# Substitutions in a minibinder against a YkgJ family cysteine cluster protein

The target was a YkgJ family cysteine cluster protein from Euryarchaeota, possibly a single domain of it: MVFDCQQCGECCSHLGLVHSITEDRGNYTFVVFNRYTNESNVVVVDPDKQALYDDRAIFDKLPEACPFFRHQPGSEKAFCTVHLTRPDICRDYGCWRMLILSRTGRRAGRIMFSRYLCSEDPFVTRIFTECIDPVHEPDDNRWDDLVIRVLTERGYTVRK

The starting design was a minibinder of 76 residues: NSERDRREGEPLRIRVYIKMKSLHALSKRLIKESSDERIRRASRRMVLAYAHFDRTNEVDEQRFEDIAEDLKRLMQ

The predicted pose of the binder on its target:
Amino acid sequence: MVFDCQQCGECCSHLGLVHSITEDRGNYTFVVFNRYTNESNVVVVDPDKQALYDDRAIFDKLPEACPFFRHQPGSEKAFCTVHLTRPDICRDYGCWRMLILSRTGRRAGRIMFSRYLCSEDPFVTRIFTECIDPVHEPDDNRWDDLVIRVLTERGYTVRK
Amino acid sequence: NSERDRREGEPLRIRVYIKMKSLHALSKRLIKESSDERIRRASRRMVLAYAHFDRTNEVDEQRFEDIAEDLKRLMQ
């Protein structure tokens, strides 16, 4: 499955708890250490994001953010400033088990691999509370099918 | 552990999830590739802890940290 990052920044806002810069090799090249796996990766700030990387104001509000995480002024999207060279965990696992889109294609929420619903849409939250959680389905394939069916019936689109 | 906390973007659960994701991936690899049975056994404990968190959405950050520390010591 190909992961399509929607640049919401929710997980990356906390990845400073996992990743730290252990070496600055110059020319926007860094060694990043993962404190849970003890693995290191070499990353390079994307050429078009060097100025964005240099703006460190974000850490005043988000001290737990990944060292390479930034917000661009005037945009609601989050940016990974090392996107081209980011570690495999950032490429391969994605930020969701299922992405929930509204009728207009706007993001309405996501479901994490722990079945955890992350949504600010009160109708999605209500649907989960009333129609999904009470079923207590232990099989992951049948649970995914239930979620997709219930949300699709109510006008949402679900991407796996 | 209120129903609202289980279902709405709880920051503690997200913080645990990002930590577990990294170590879960490493553990699956170590089960396949490590020649050290102690490392494979500790890695299986991590996979089981992740599976429990994934199925129940219950947060036990201290238990996760204890398993993570055991694995790190074995890999030194």
């Amino acid at each position: 499955m190909v992961f399509d990052c929607q640049q919401c920044g929710e997980c990356c806002s906390h990845l400073g708890l996992v990743h730290s810069i252990t070496e600055d090799r110059g020319n926007y090249t860094f060694v990043v250490f993962n404190r849970y796996t003890n693995e290191s990766n070499v990353v390079v700030v994307d050429p078009d994001k060097q100025a964005l990387y240099d703006d460190r104001a974000i850490f005043d509000k988000l001290p737990e953010a990944c060292p390479f995480f930034r917000h661009q002024p005037g945009s609601e999207k989050a940016f990974c400033t090392v996107h081209l060279t980011r570690p495999d965990i950032c490429r391969d696992y994605g930020c969701w088990r299922m992405l929930i889109l509204s009728r207009t294609g706007r993001r309405a929420g996501r479901i994490m691999f722990s079945r955890y619903l992350c949504s600010e849409d009160p109708f999605v939250t209500r649907i989960f509370t009333e129609c999904i959680d009470p079923v207590h389905e232990p099989d992951d394939n049948r649970w995914d099918d239930l979620v997709i069916r219930v949300l699709t019936e109510r006008g949402y689109t679900v991407r796996k | 552990n209120s129903e609202r906390d289980r279902r709405e973007g709880e920051p503690l659960r997200i913080r645990v999830y990002i930590k577990m994701k990294s170590l879960h991936a490493l553990s699956k690899r170590l089960i396949k590739e490590s020649s050290d049975e102690r490392i494979r056994r500790a890695s299986r404990r991590m996979v089981l802890a992740y599976a429990h968190f994934d199925r129940t959405n219950e947060v036990d950050e201290q238990r996760f940290e204890d398993i993570a520390e055991d694995l790190k010591r074995l890999m030194q």

All structures and outcomes described here were predicted by a structural model, and although plausible, they have not been verified by measurement.

The site included a helical stretch of the target bearing C11, H14, L15, L17 and V18, together with loops bearing Y36 and T37, Y93, and F113 and S114. Helix 1 of the binder lay across this surface, with helix 2 beside target S114 and helix 3 beside target Y36. Each mutant was made from, and compared with, the best design so far, called the current lead.

## Helix 1 and its flanking contacts

The helix 1 substitution L23N was computed to be unfavorable. Binder L23 had rested against target Y36 and T37, whereas the mutant could not be placed reliably on the target. Asparagine is close to leucine in size, but its polar amide was probably a poorer partner for the tyrosine ring. The starting design remained the current lead.

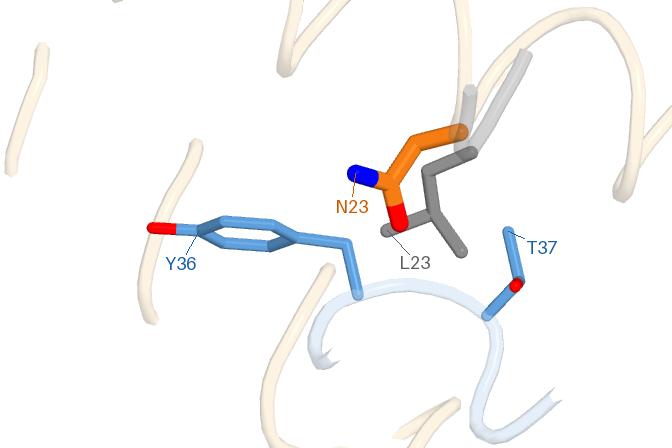
L23N overlaid on the earlier pose, with the old side chain in gray, the new one in orange, and target Y36 and T37 in blue. Here and below, any dashes link polar atoms that lie close in one sampled model; a bond that most other predictions lack is treated as absent in the text.

Combining R7Y and R15V, both in helix 1, was also computed to be unfavorable. Binder R7 had only grazed target residues 116 to 118, while R15 had lain against target H14 and L17 and formed a salt bridge with E64. The mutant's placement was uncertain. Valine cannot form that salt bridge, a plausible cost, but the two effects were not separated. Neither substitution was kept.

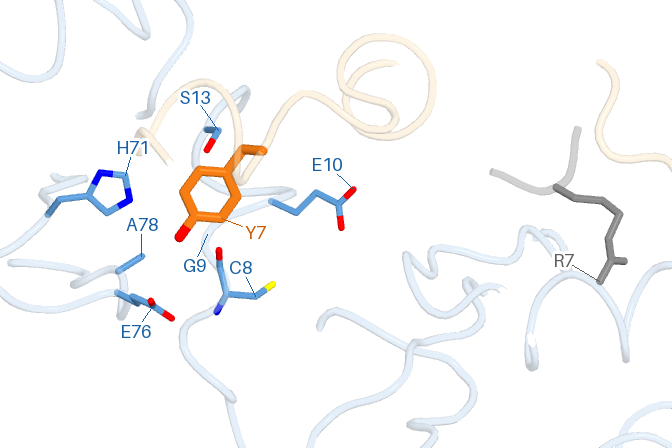
R7Y overlaid on the earlier pose, near target C8, G9, E10 and S13.

I14Y was computed to be neutral. In helix 1, isoleucine had touched target E10, C11 and H14; tyrosine retained E10 and C11 but lost H14. The position appeared to accommodate a larger, aromatic side chain without profiting from it, and the current lead kept I14.

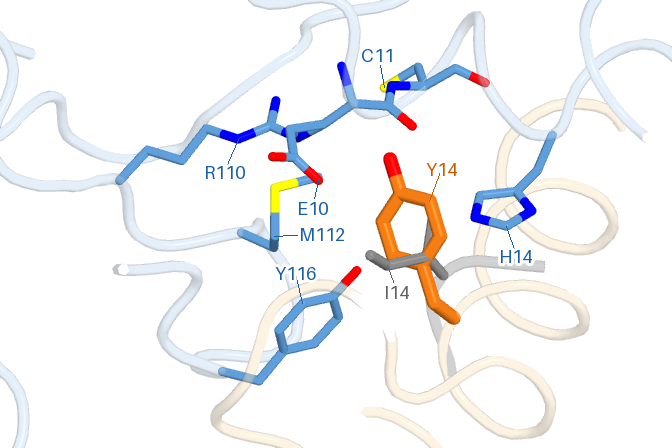
I14Y beside target E10, C11, H14 and M112.

For K21N, the computed effect was unfavorable. This helix 1 lysine had lain against target Y93, and no dependable binding geometry emerged for the mutant. Lysine carries its charge on a long hydrocarbon stem that can cover an aromatic ring, so the loss of either reach or charge may have mattered. K21 stayed.

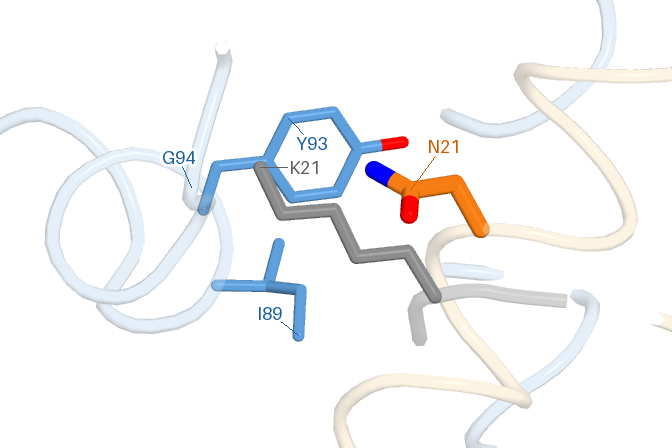
K21N with target I89, Y93 and G94.

A mutant carrying R13A and S22R in helix 1 was computed to be unfavorable and was set aside. Binder R13 had no persistent partner, whereas S22 had hydrogen-bonded to target N34. Arginine may have been too bulky for the space that serine occupied, although the paired substitutions and an unresolved pose left the cause open.

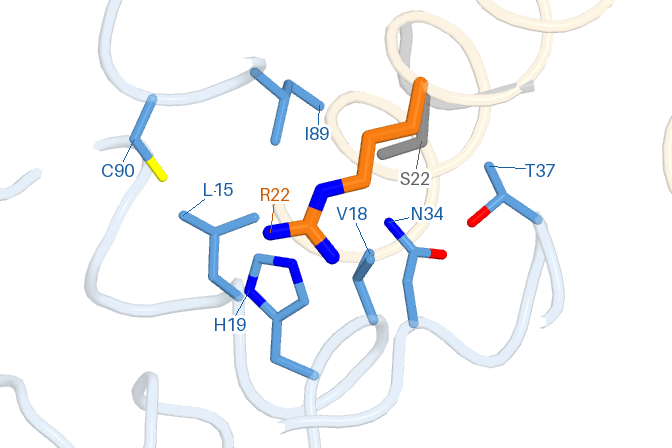
S22R overlaid on the earlier pose, among target L15, V18, N34 and I89.

S22N together with N57H was likewise computed to be unfavorable. Both original residues had made hydrogen bonds: binder S22 to target N34, and N57, in the loop after helix 2, to target S114. N57 had also touched target Y116. Such bonds depend on distance and direction, which either replacement could have disturbed, but the mutant gave no trustworthy pose to inspect. It was dropped.

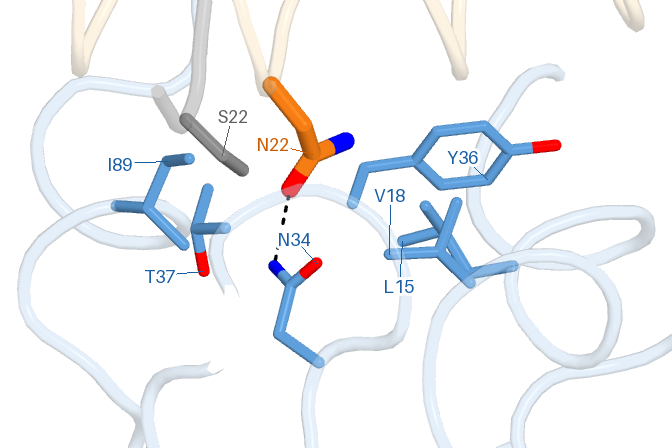
S22N, made alongside N57H, with target V18, N34, T37 and I89.

The pair L23S and K72I was computed to be unfavorable, leaving the current lead unchanged. Serine removed most of the nonpolar surface that binder L23 had offered target Y36 and T37. In helix 3, isoleucine could not reproduce the hydrogen bond from K72 to the backbone of target R35. Either loss could explain the result, and the mutant's position on the target was ill defined.

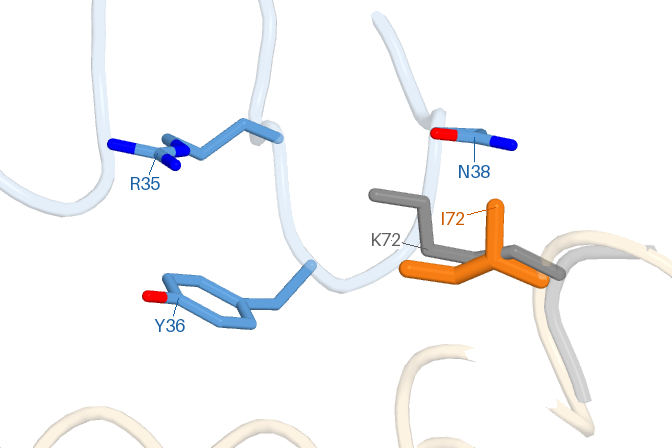
K72I overlaid on the earlier pose, near target R35, Y36 and N38.

I18V, in the middle of helix 1, was computed to be favorable. Although one carbon smaller, valine preserved the contacts with target C11, H14, L15 and V18, and its backbone gained a hydrogen bond to target Y93. Binder D54 also came into contact with target F113. The smaller branched side chain may have let the helix seat more closely. This mutant became the current lead.

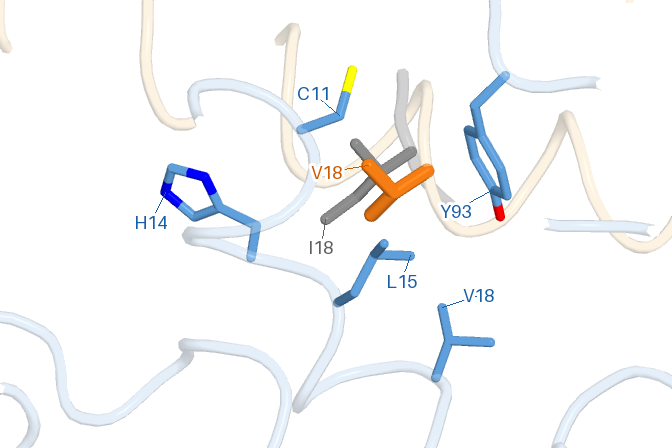
I18V among target C11, H14, L15, V18 and Y93.

Introducing V18D and L26H into helix 1 was computed to be strongly unfavorable. Binder V18 had occupied the largely nonpolar patch around target L15, and L26 had leaned on target T37; the mutant had no reliable placement. Burying a carboxylate away from water is costly, which made aspartate a likely cause, though histidine could have contributed. Both were discarded.

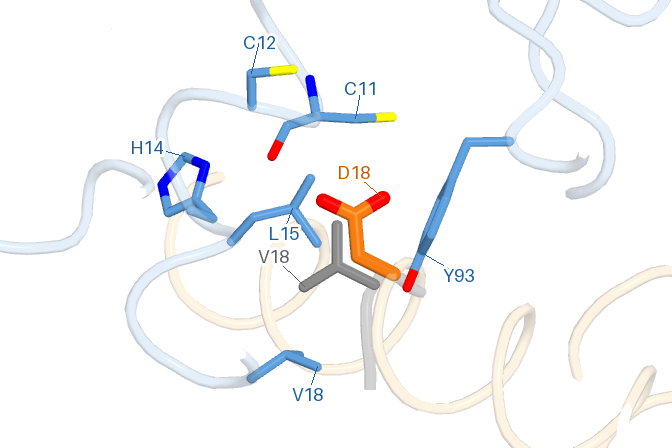
V18D overlaid on the earlier pose, among target C11, H14, L15, V18 and Y93.

## The contacts of helices 2 and 3

E65D, in helix 3, was computed to be unfavorable and was not retained. Glutamate had hydrogen-bonded to target Y36, which aspartate only brushed. Contacts between binder I14 and target E10, and between binder D54 and target F113, also disappeared, although D54 no longer lay near the like-charged target D140. Since the substitution preserved charge, the shorter reach was the likely problem.

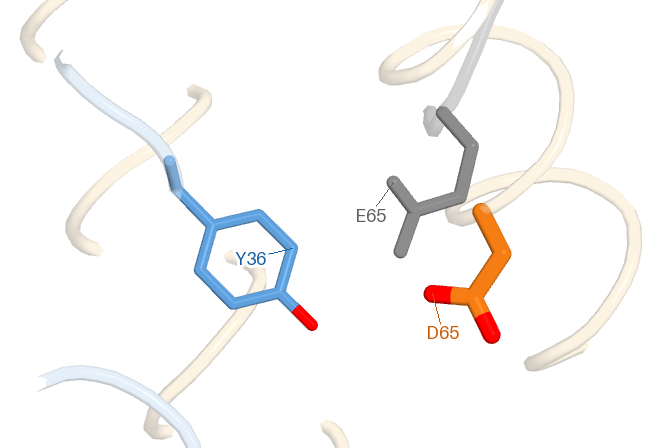
E65D beside target Y36.

D54K, in helix 2, was computed to be strongly favorable. Aspartate had touched target F113 and hydrogen-bonded to the S114 backbone, but sat near the negative charge of target D140. Lysine instead bonded to the backbone of target W96 and lay against K160. The pose shifted: binder R13 gained a salt bridge to target D140, binder I14 met target F113, and the binder R55 backbone bonded to target K160, while binder Y17 left target Y93.

Relief of charge repulsion, together with the longer reach of lysine, probably allowed this rearrangement, which extended well beyond the substituted residue. The current lead now carried I18V and D54K.

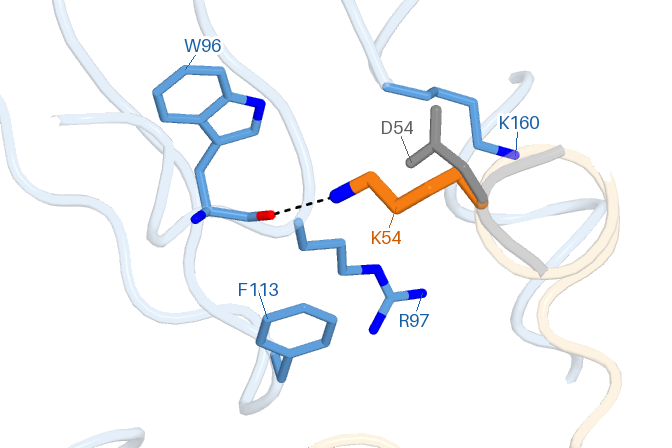
D54K with the old binder overlaid on the new pose, near target W96, R97, F113 and K160.

## Charged and polar positions along helix 1

The computed effect of K21S was strongly unfavorable. In the current lead, binder K21 reached the backbone of target D92 with a hydrogen bond, whereas serine merely touched target Y93. As with asparagine earlier, a short, neutral side chain seemed unable to replace the long, positive one, and lysine was retained.

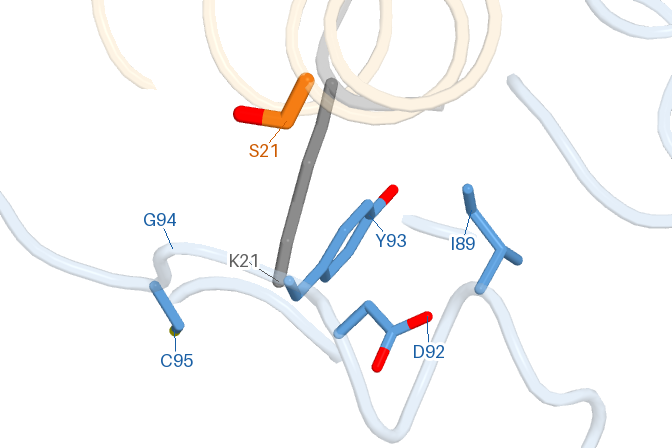
K21S with target I89, D92, Y93 and G94.

R7P was computed to make little difference and was not adopted. Binder R7 had bonded to the backbone of target S114 and touched the like-charged R115. Proline made no lasting contact, while the backbone of binder K54 gained a hydrogen bond to target K160. Gains and losses may have balanced, and proline is often less disruptive near the start of a helix.

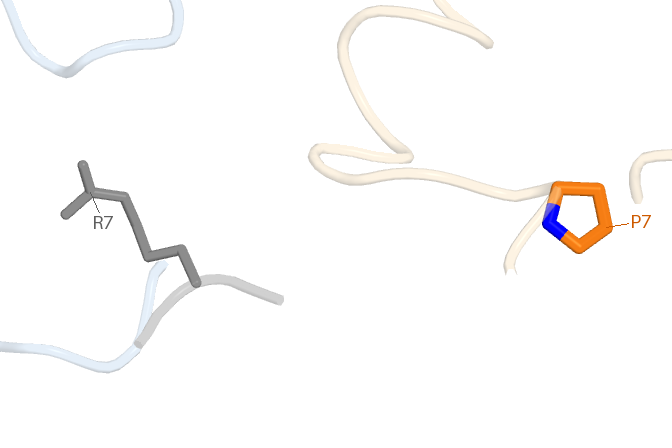
R7P with the old binder overlaid on the new pose, and no target residue close enough to be drawn.

Together, R13K and R15P were computed to be unfavorable. Lysine did not maintain the salt bridge to target D140, and proline kept contact with target H14 and L17 but lost the bridge to E64. The pose shifted, and binder K54, R55 and N57 lost hydrogen bonds to target W96, K160 and N141, respectively. Lost charge pairing, helix distortion by proline, or both could have been responsible. The two arginines stayed.

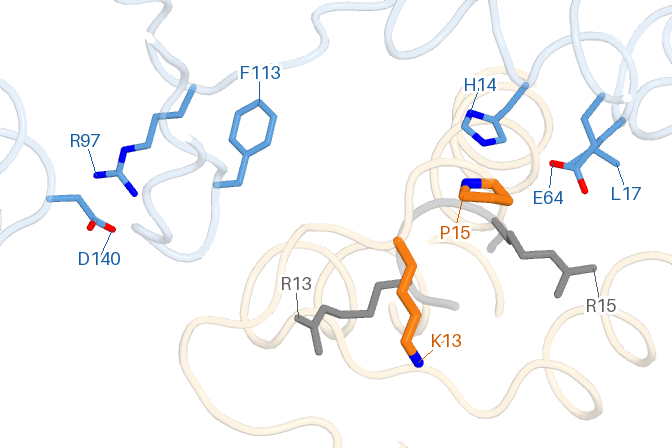
R15P and R13K with target H14, L17, E64, R97 and D140.

Made alone in the current lead, S22N was computed to be unfavorable. Asparagine preserved the hydrogen bond to target N34 and the contact with I89, and also touched target V18. The local contacts therefore did not explain the outcome. Elsewhere, binder K72 lost its bond to the target R35 backbone, perhaps because the extra bulk nudged the binder. Serine was kept.

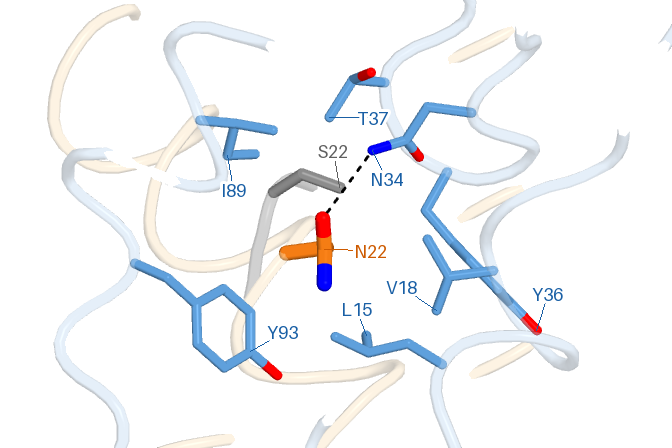
S22N among target V18, N34, I89 and Y93.

The mutant with K21D and R29K was computed to be unfavorable and went no further. Aspartate touched target Y93 but lost the hydrogen bond to the D92 backbone, as serine had. Lysine at binder position 29 lost the salt bridge to target E39 despite retaining a positive charge, possibly because it is shorter than arginine. The share of each substitution was unknown.

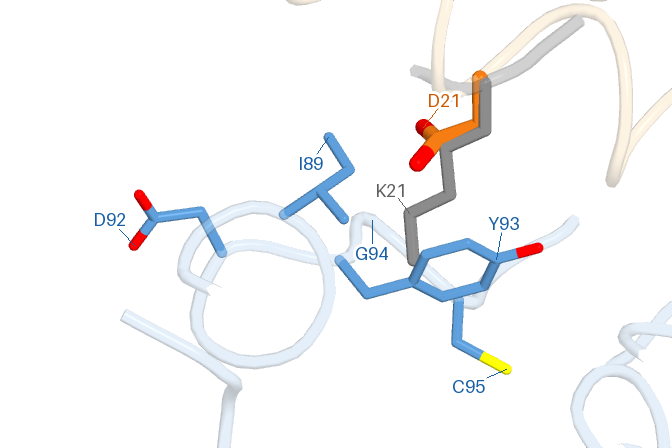
K21D near target I89, D92, Y93 and G94.

## Around the target's Y36 and T37 loop

In helix 3, A68Y was computed to be neutral. Alanine had scarcely reached target Y36, and tyrosine made fuller contact with it, but binder K72 lost its hydrogen bond to the target R35 backbone. The added packing may have been offset by that loss. The current lead kept A68.

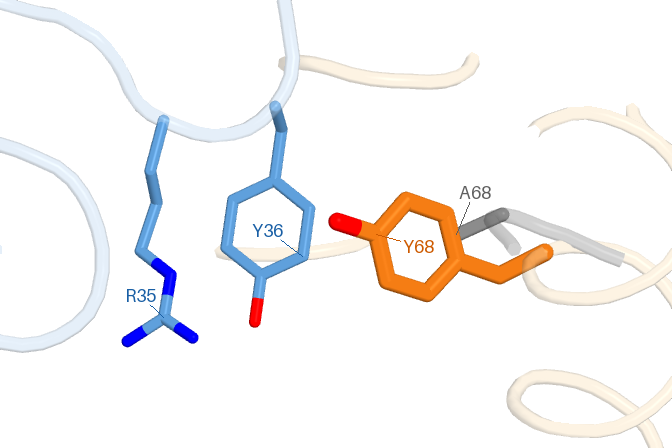
A68Y beside target R35 and Y36.

The helix 1 pair P11L and L26K was computed to be favorable and was carried forward. Lysine maintained the contact that leucine had made with target T37, and added a hydrogen bond to its backbone and a salt bridge to target E39. Binder L11 only grazed target H14, where proline had made no steady contact, but removing a proline may have stabilized the helix. Neither substitution was tested alone, so the credit belonged to the pair.

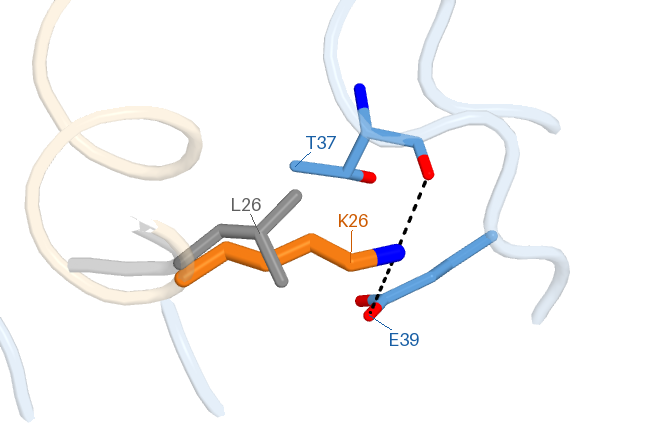
L26K with target T37 and E39.

## The interface as a whole

The best design carried P11L, I18V, L26K and D54K, a combination computed to be strongly favorable relative to the start: NSERDRREGELLRIRVYVKMKSLHAKSKRLIKESSDERIRRASRRMVLAYAHFKRTNEVDEQRFEDIAEDLKRLMQ

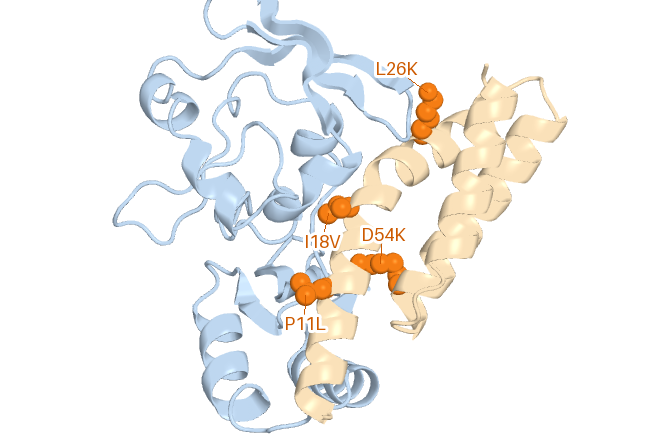
The final complex, with the target in pale blue, the binder in pale orange, and side chains that differ from the start as orange spheres.

The predictions favored a compact center on binder helix 1. Position 18 was best served by valine against target C11, H14 and L15, position 22 by a small serine bonding to target N34, and position 23 by nonpolar leucine against target Y36. Position 14 accepted either isoleucine or tyrosine.

Around this center, the predictions favored long, charged side chains able to reach backbone groups or opposite charges. Lysine at binder position 54, bonding to the backbone of target W96 and R97, gave the largest computed gain. Lysine was also preferred at position 21, although in the final complex it lay against target Y93 without the D92 bond. Binder R13 paired with target D140, R15 with target E64, and K26 and R29 with target E39, though these positions were only varied in double mutants. On helix 3, E65 and K72 held target Y36 and the R35 backbone.

The predictions argued against aspartate at binder position 54, shorter side chains at 21 and 65, larger ones at 22 and polar ones at 23. On the less certain evidence of double mutants, they also disfavored a negative charge at position 18 and proline at position 15.